Edits to a nanobody against a Vagococcus BRCT domain-containing protein

The target, a BRCT domain-containing protein from Vagococcus (possibly a single domain of it): MNIKNETVVFTGTLITMSRKQAQALVFSLGGKIQKNISKSTTILVVGNLQGDLFTEKVSSKKIETAIKINDKQESIKMIDEKTFFSLIKDNLYLLHSNL

The starting nanobody: QVQLVESGGGLVQAGGSLRLSCAASGRTSSIKIVGWFRQAPGKEREFVAAINWSDGSTYYADSVKGRFTISRDNAKNTVYLQMNSLKPEDTAVYYCAATLILIGSPSGAQYYLYWGQGTQVTVSS

Modelled complex:
Amino acid sequence: MNIKNETVVFTGTLITMSRKQAQALVFSLGGKIQKNISKSTTILVVGNLQGDLFTEKVSSKKIETAIKINDKQESIKMIDEKTFFSLIKDNLYLLHSNL
Amino acid sequence: QVQLVESGGGLVQAGGSLRLSCAASGRTSSIKIVGWFRQAPGKEREFVAAINWSDGSTYYADSVKGRFTISRDNAKNTVYLQMNSLKPEDTAVYYCAATLILIGSPSGAQYYLYWGQGTQVTVSS
Repeated sequence: MNIKNETVVFTGTLITMSRKQAQALVFSLGGKIQKNISKSTTILVVGNLQGDLFTEKVSSKKIETAIKINDKQESIKMIDEKTFFSLIKDNLYLLHSNL
Repeated sequence: QVQLVESGGGLVQAGGSLRLSCAASGRTSSIKIVGWFRQAPGKEREFVAAINWSDGSTYYADSVKGRFTISRDNAKNTVYLQMNSLKPEDTAVYYCAATLILIGSPSGAQYYLYWGQGTQVTVSS
């Protein structure tokens, strides 16, 4: 999966980095960032929702919206933080291999 | 949406076996992982086992490795937990859970979006 073809939205709290740092990684690899889910979104990164249980209506809404869009066009991959980090690793390896 | 219904719980003597079933219905084609969790009175819910819906990869908590086997029947949208060599420590309510999120570590309960109502397993000494 090449990040330069992806449009990424985040929900929930990341353990390893801030949201701003995660967004900077996506941008640096040529990906697009959105604040909210849209029909052009291709990846939803789901962080820790347990710490946000009483405020998770916003995070639950992004997941619910992604599910609704996927019912019609099956276009949004929902992934956890570990999978997101693996994606970053793979794209960095790809860049390195092209040197 | 996805609905999950557990069955197969009951009372069994130590050393015995039980087979739990989790029947999935609704939007089952979107499921990425089905897992089993358990909760004993006064304890936190803990991971037991999980199976990747597409490639069949399985994952187990250390406490159940070698004794429990998770499997699936895709034709019936059903996941099974075969529990052998049961111990009193296995006494708990067992919950089936499913997620639409592709997760790298399937033991994290917070990523499971749909939960069954649970089935009681009681292992007597």

The site centres on the target's strand residues Val46, Met78 and Ile79. Around this hydrophobic patch lie helical residues, including Ile67, Asp71 and Thr83, and loop residues such as Gly47 and Asp80. The nanobody engages it mainly through CDR3, while Arg27 of CDR1 pairs with the target's Asp71. Residues are numbered sequentially along each chain, without an antibody numbering scheme. All structures and outcomes here come from computation, not measurement.

1. L100K+I101V changes two neighbours in CDR3. In the starting design, Leu100 rests against the target's Ile67 and Met78, and Ile101 against Val46, Met78 and Ile79. Predicted affinity falls sharply, and the edits are dropped. No reliable pose emerges. Putting a charge on a hydrophobic patch and shortening a packed side chain could both be costly, but their effects cannot be separated.

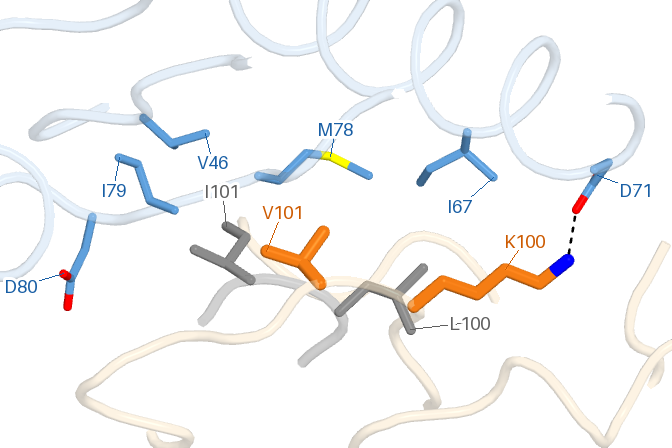
L100K+I101V near the target's Val46, Ile67, Met78 and Ile79, with old side chains in gray, new ones in orange and target residues in blue. Dashes in these pictures mark polar contacts in a single prediction; the discussion ignores those that don't recur across predictions.

2. I101K+Q110D replaces the same isoleucine along with CDR3's Gln110, which only grazes the target's Asn48, Leu49 and Gln50. The variant ranks far lower than the start and cannot be placed with confidence. A lysine among Val46, Met78 and Ile79 of the target is a likely cause, since burying a charge is expensive, though the aspartate may contribute.

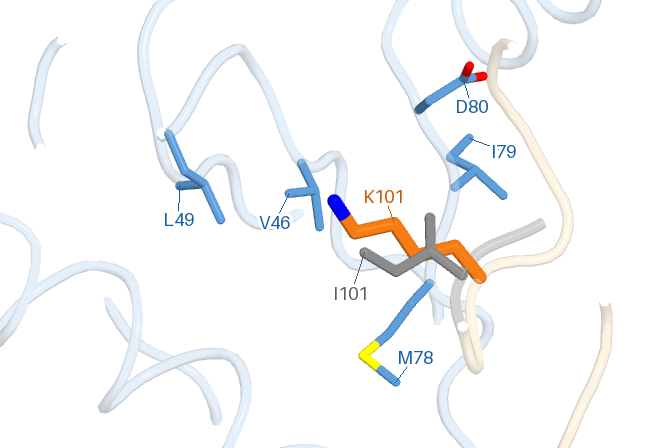
I101K laid onto the earlier design's pose, beside the target's Val46, Met78 and Ile79.

3. L113V shortens a CDR3 leucine that brushes the target's Ile63. Predicted affinity falls, so leucine stays. The valine lies against the target's Val58 instead, a contact that apparently does not make up for the longer side chain.

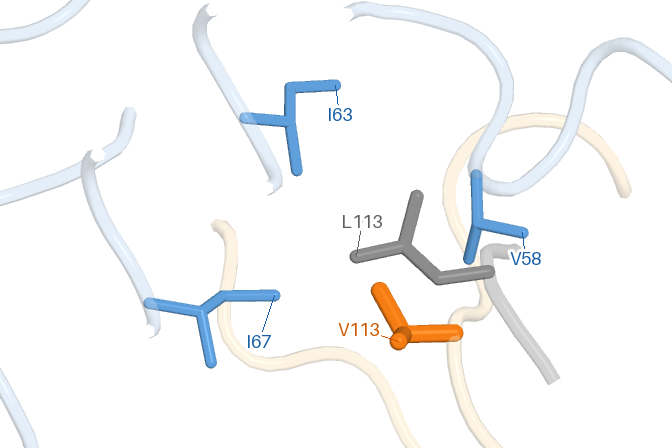
L113V with the target's Val58, Ile63 and Ile67.

4. Y111Q exchanges a CDR3 tyrosine that lies across the target's Val46, Gly47 and Asp80. This design ranks far lower than the start. It has no dependable pose to inspect, but a flexible polar chain is probably a poor substitute for a broad, flat ring.

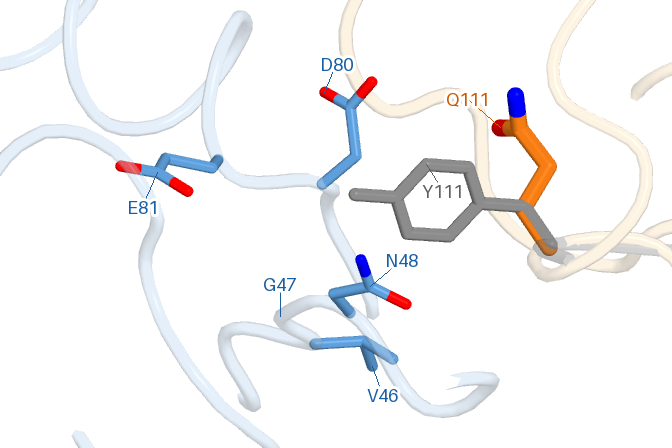
Y111Q superimposed on the earlier design's pose, near the target's Val46, Gly47 and Asp80.

5. Y111N puts a shorter amide in place of that tyrosine, over the same three target residues. Predicted affinity again falls steeply, and the start remains the best design so far. Neither amide yields a trustworthy pose, which suggests that hydrogen-bonding groups alone cannot replace the ring.

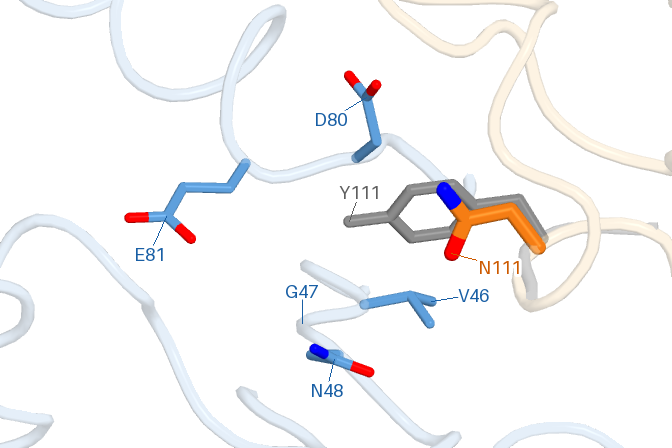
Y111N laid onto the earlier design's pose, near the target's Val46, Gly47 and Asp80.

6. G104S adds a side chain to a CDR3 glycine whose backbone hydrogen-bonds to the target's Asp80 and Thr83. The ranking is essentially unchanged, and the edit is not kept. Serine retains the backbone bond to Asp80, adds a side-chain bond to it and touches the target's Lys82, but the bond to Thr83 disappears. Gains and losses may cancel.

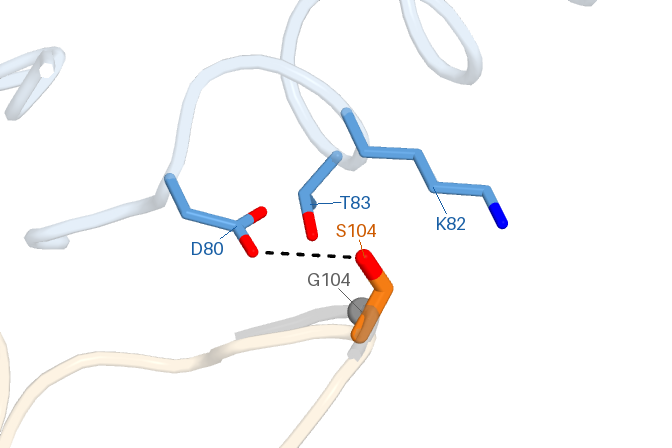
G104S with the target's Asp80, Lys82 and Thr83.

7. S30R+L102E alters CDR1's Ser30, which has no stable target contact, and CDR3's Leu102, whose backbone hydrogen-bonds to the target's Thr83 and to the backbones of Met78 and Asp80. Predicted affinity rises, making this the best design so far. Arg30 forms salt bridges with the target's Asp71 and Glu74 and bonds to the backbone of Asn70. Glu102 keeps the backbone bonds, leans on Thr83 and pairs with the target's Lys77. Complementary charges plausibly help, though neither edit is tested alone.

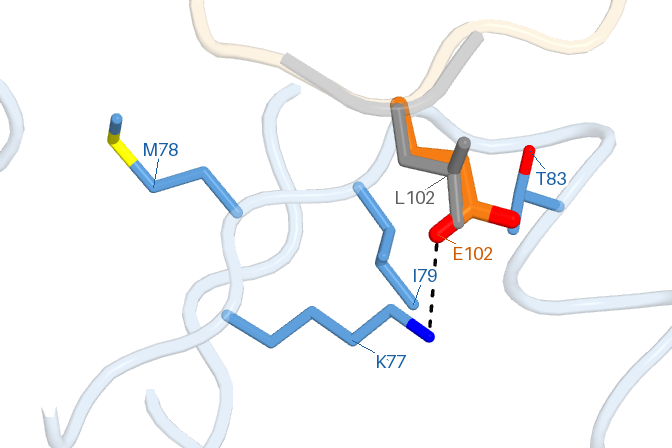
L102E with the target's Lys77, Met78, Ile79 and Thr83.

8. R30G+I101F removes the arginine that reaches the target's Asn70, Asp71 and Glu74, and enlarges the isoleucine on Val46, Met78 and Ile79. The pair ranks far lower and is discarded. Gly30 makes no lasting contact, while Phe101 trades Ile79 for the target's Ile63, which the binder's Leu113 stops touching. Lost salt bridges, an ill-fitting ring or both could be responsible.

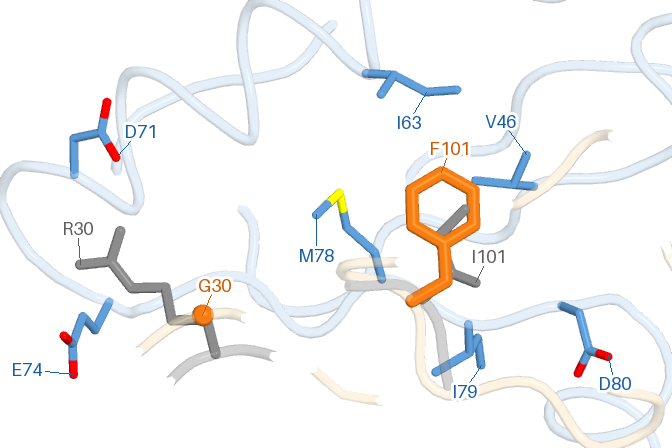
R30G+I101F with the target's Val46, Ile63, Asp71, Glu74, Met78 and Ile79.

9. E102D+Y111H shortens the glutamate paired with the target's Lys77 and replaces the tyrosine resting on Val46 and Asp80. Predicted affinity holds about level, and neither edit is adopted. Asp102 loses the salt bridge but keeps its backbone bonds and touches the target's Ile79. His111 bonds to the backbone of the target's Gly47. Histidine may be tolerated because it is still a flat ring, although the amides were tried in a different background.

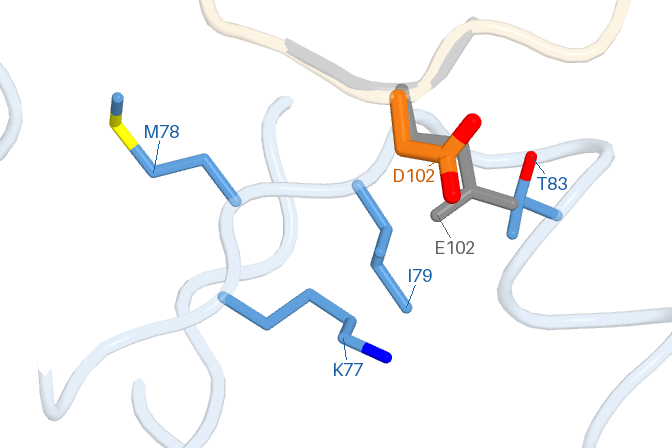
E102D with the target's Lys77, Met78, Ile79 and Thr83.

10. G108D changes a CDR3 glycine with no persistent target contact. The variant ranks higher and becomes the best design so far. Asp108 has no steady contact either, but the binder's Gln110 now bonds to the backbones of the target's Leu49 and Gln50, while Leu113 leaves the target's Ile63. The effect is presumably indirect, perhaps through the shape or stiffness of the loop.

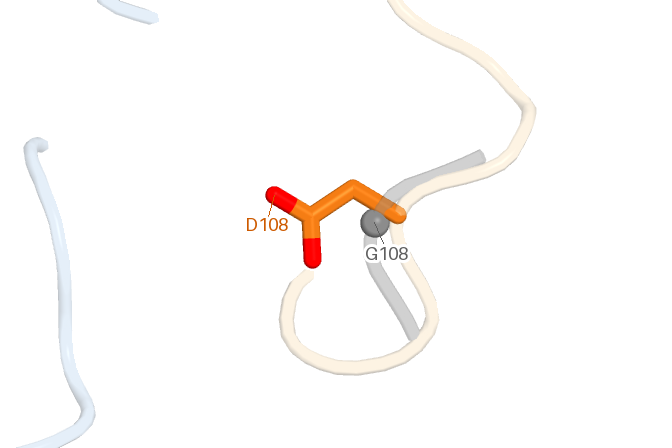
G108D, with no target residue close enough to be drawn.

11. E102D+G104D edits two residues that currently engage through their backbones: Glu102 with the target's Met78, Asp80 and Thr83, and Gly104 with the latter two. Predicted affinity falls, and both edits are set aside. Asp102 keeps its bonds and touches the target's Ile79. Asp104 gains a salt bridge to the target's Lys82 but loses Thr83. That loss, or repulsion from nearby Asp80, may outweigh the new pairing.

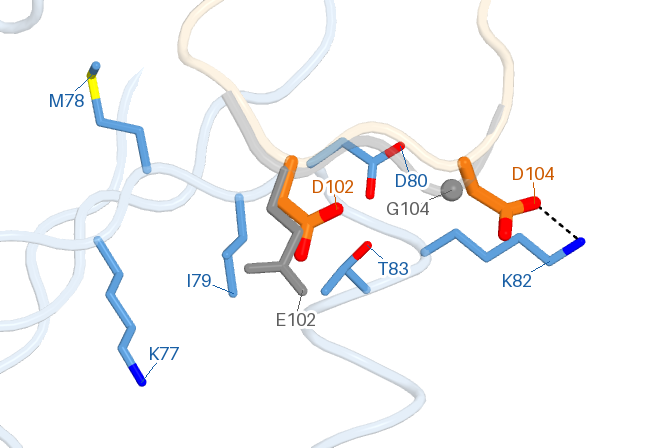
E102D+G104D with the target's Met78, Ile79, Asp80, Lys82 and Thr83.

12. I33Y+G104S changes CDR1's Ile33, which has no regular target contact, and the glycine bonded to the target's Asp80 and Thr83. This combination ranks higher, and both edits are carried forward. Ser104 now bonds through its side chain to both Asp80 and Thr83 and touches the target's Lys82. Tyr33 makes no steady contact, though the binder's Leu100 and Leu113 regain the target's Met78 and Ile63, respectively. Serine alone was neutral in trial 6, so the gain may reflect its extra bond, an indirect effect of tyrosine or the changed background.

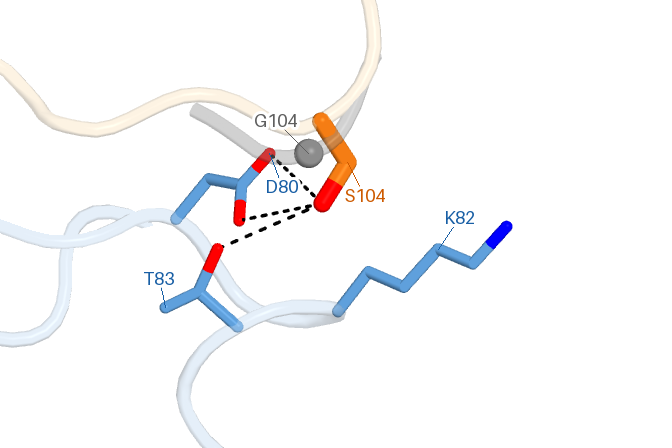
G104S beside the target's Asp80, Lys82 and Thr83.

13. R27K+L100R replaces the CDR1 arginine that holds the target's Asp71 by a salt bridge and a bond to its backbone, and the leucine on Ile67 and Met78. Predicted affinity falls, so both original residues stay. Lys27 merely touches Asp71. Arg100 takes over the salt bridge and still meets Ile67, but leaves Met78. Relocating a charge pair probably does not repay the lost hydrogen bond and hydrophobic packing.

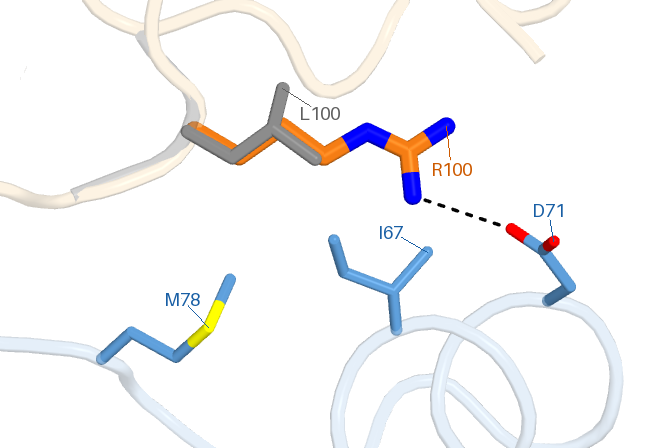
L100R with the target's Ile67, Asp71 and Met78.

14. E102L+S104E changes the glutamate whose backbone pairs with the target's Met78 and Asp80, and the serine bonded to Asp80 and Thr83. The result ranks lower and is not kept. Leu102 preserves the pairing and adds contacts with the target's Ile79 and Thr83, whereas Glu104 lacks both of serine's side-chain bonds. The contacts point to position 104, though this trial cannot isolate it.

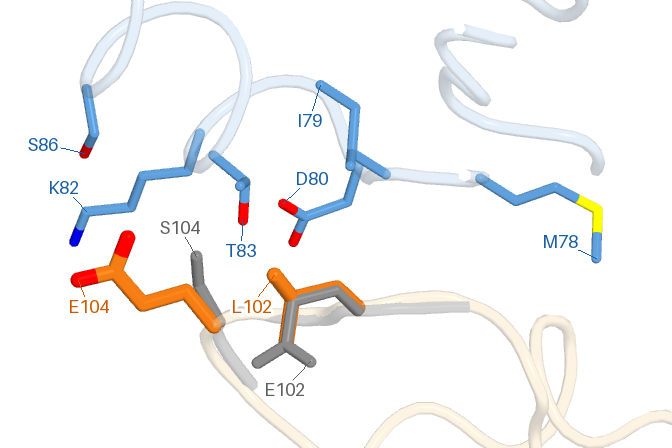
E102L+S104E with the target's Met78, Ile79, Asp80, Lys82 and Thr83.

15. E102G strips the side chain from Glu102, whose only steady contacts are now backbone bonds to the target's Met78 and Asp80. Predicted affinity falls a long way, and glutamate stays. Gly102 makes the same bonds, so the contacts do not explain the drop. One possibility is that glycine's flexibility makes this stretch costlier to hold in place.

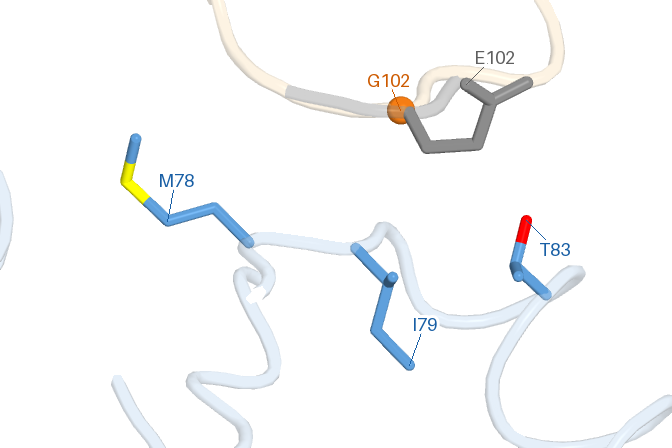
E102G with the target's Met78, Ile79 and Thr83.

16. S104E, on its own, replaces the serine that bonds to the target's Asp80 and Thr83 and touches Lys82. It ranks lower than the best design so far. Glu104 reaches the target's Ser86 with a hydrogen bond but gives up the two made by the hydroxyl, and it brings a negative charge near Asp80. This edit could therefore account for the decline in trial 14.

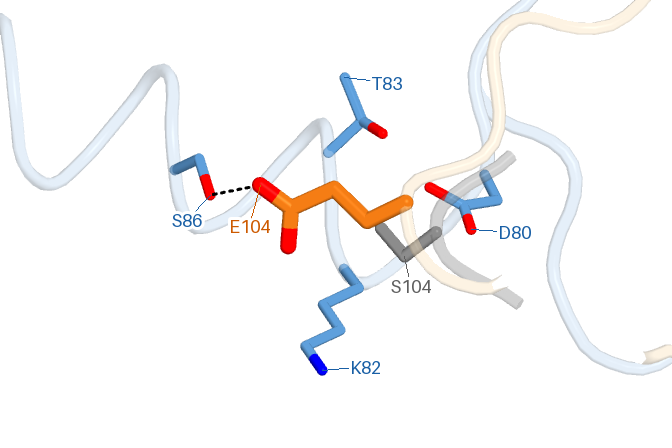
S104E with the target's Asp80, Lys82, Thr83 and Ser86.

17. S104D+Y114F changes the same serine and CDR3's Tyr114, which skims the target's Ile67. Predicted affinity falls, and the edits are dropped. Asp104 forms a salt bridge with the target's Lys82 but loses the side-chain bonds to Asp80 and Thr83, while Phe114 has no stable contact. The result fits the other acidic variants at 104, although phenylalanine may share the blame.

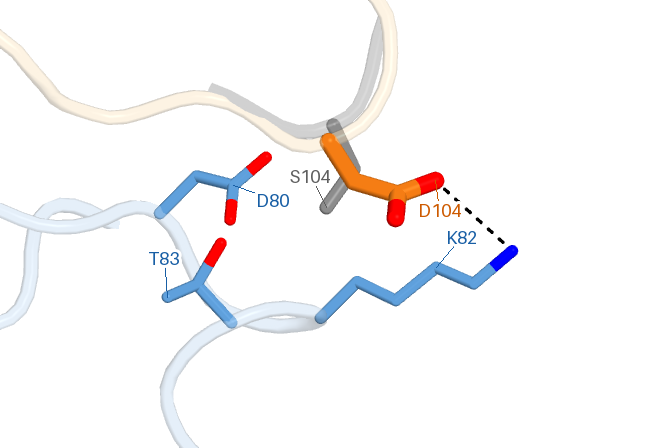
S104D with the target's Asp80, Lys82 and Thr83.

The best design overall comes from trial 12. It carries S30R+I33Y+L102E+G104S+G108D, ranks far higher than the start and has a confidently predicted interface.

Its sequence: QVQLVESGGGLVQAGGSLRLSCAASGRTSRIKYVGWFRQAPGKEREFVAAINWSDGSTYYADSVKGRFTISRDNAKNTVYLQMNSLKPEDTAVYYCAATLIEISSPSDAQYYLYWGQGTQVTVSS

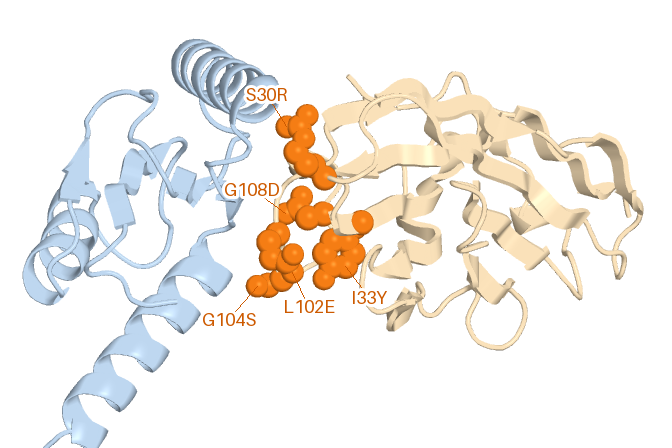
The whole final complex, with the target in pale blue, the binder in pale orange and side chains that differ from the start as orange spheres.

Against this target, the predictions favor a CDR3 that covers the hydrophobic patch with aliphatic side chains: Leu100 on the target's Ile67 and Met78, Ile101 on Val46, Met78 and Ile79, and Leu113 on Ile63. Binder position 111 appears to need a ring near the target's Val46 and Gly47. Position 102 pairs its backbone with the target's Met78 and Asp80 and seems to accept several side chains, but not glycine. Position 104 suits a small, uncharged residue, with serine able to bond to both Asp80 and Thr83.

At the rim, the favored design has Arg27 and Arg30 facing the target's Asp71, and Gln110 bonded to the backbone of the target's Leu49 and Gln50, apparently helped by Asp108. The predictions argue against amides at 111, valine at 113 and acids at 104, even when these gain a salt bridge. Positive charges at 100 or 101 also look unfavorable, though they were tried only alongside other edits.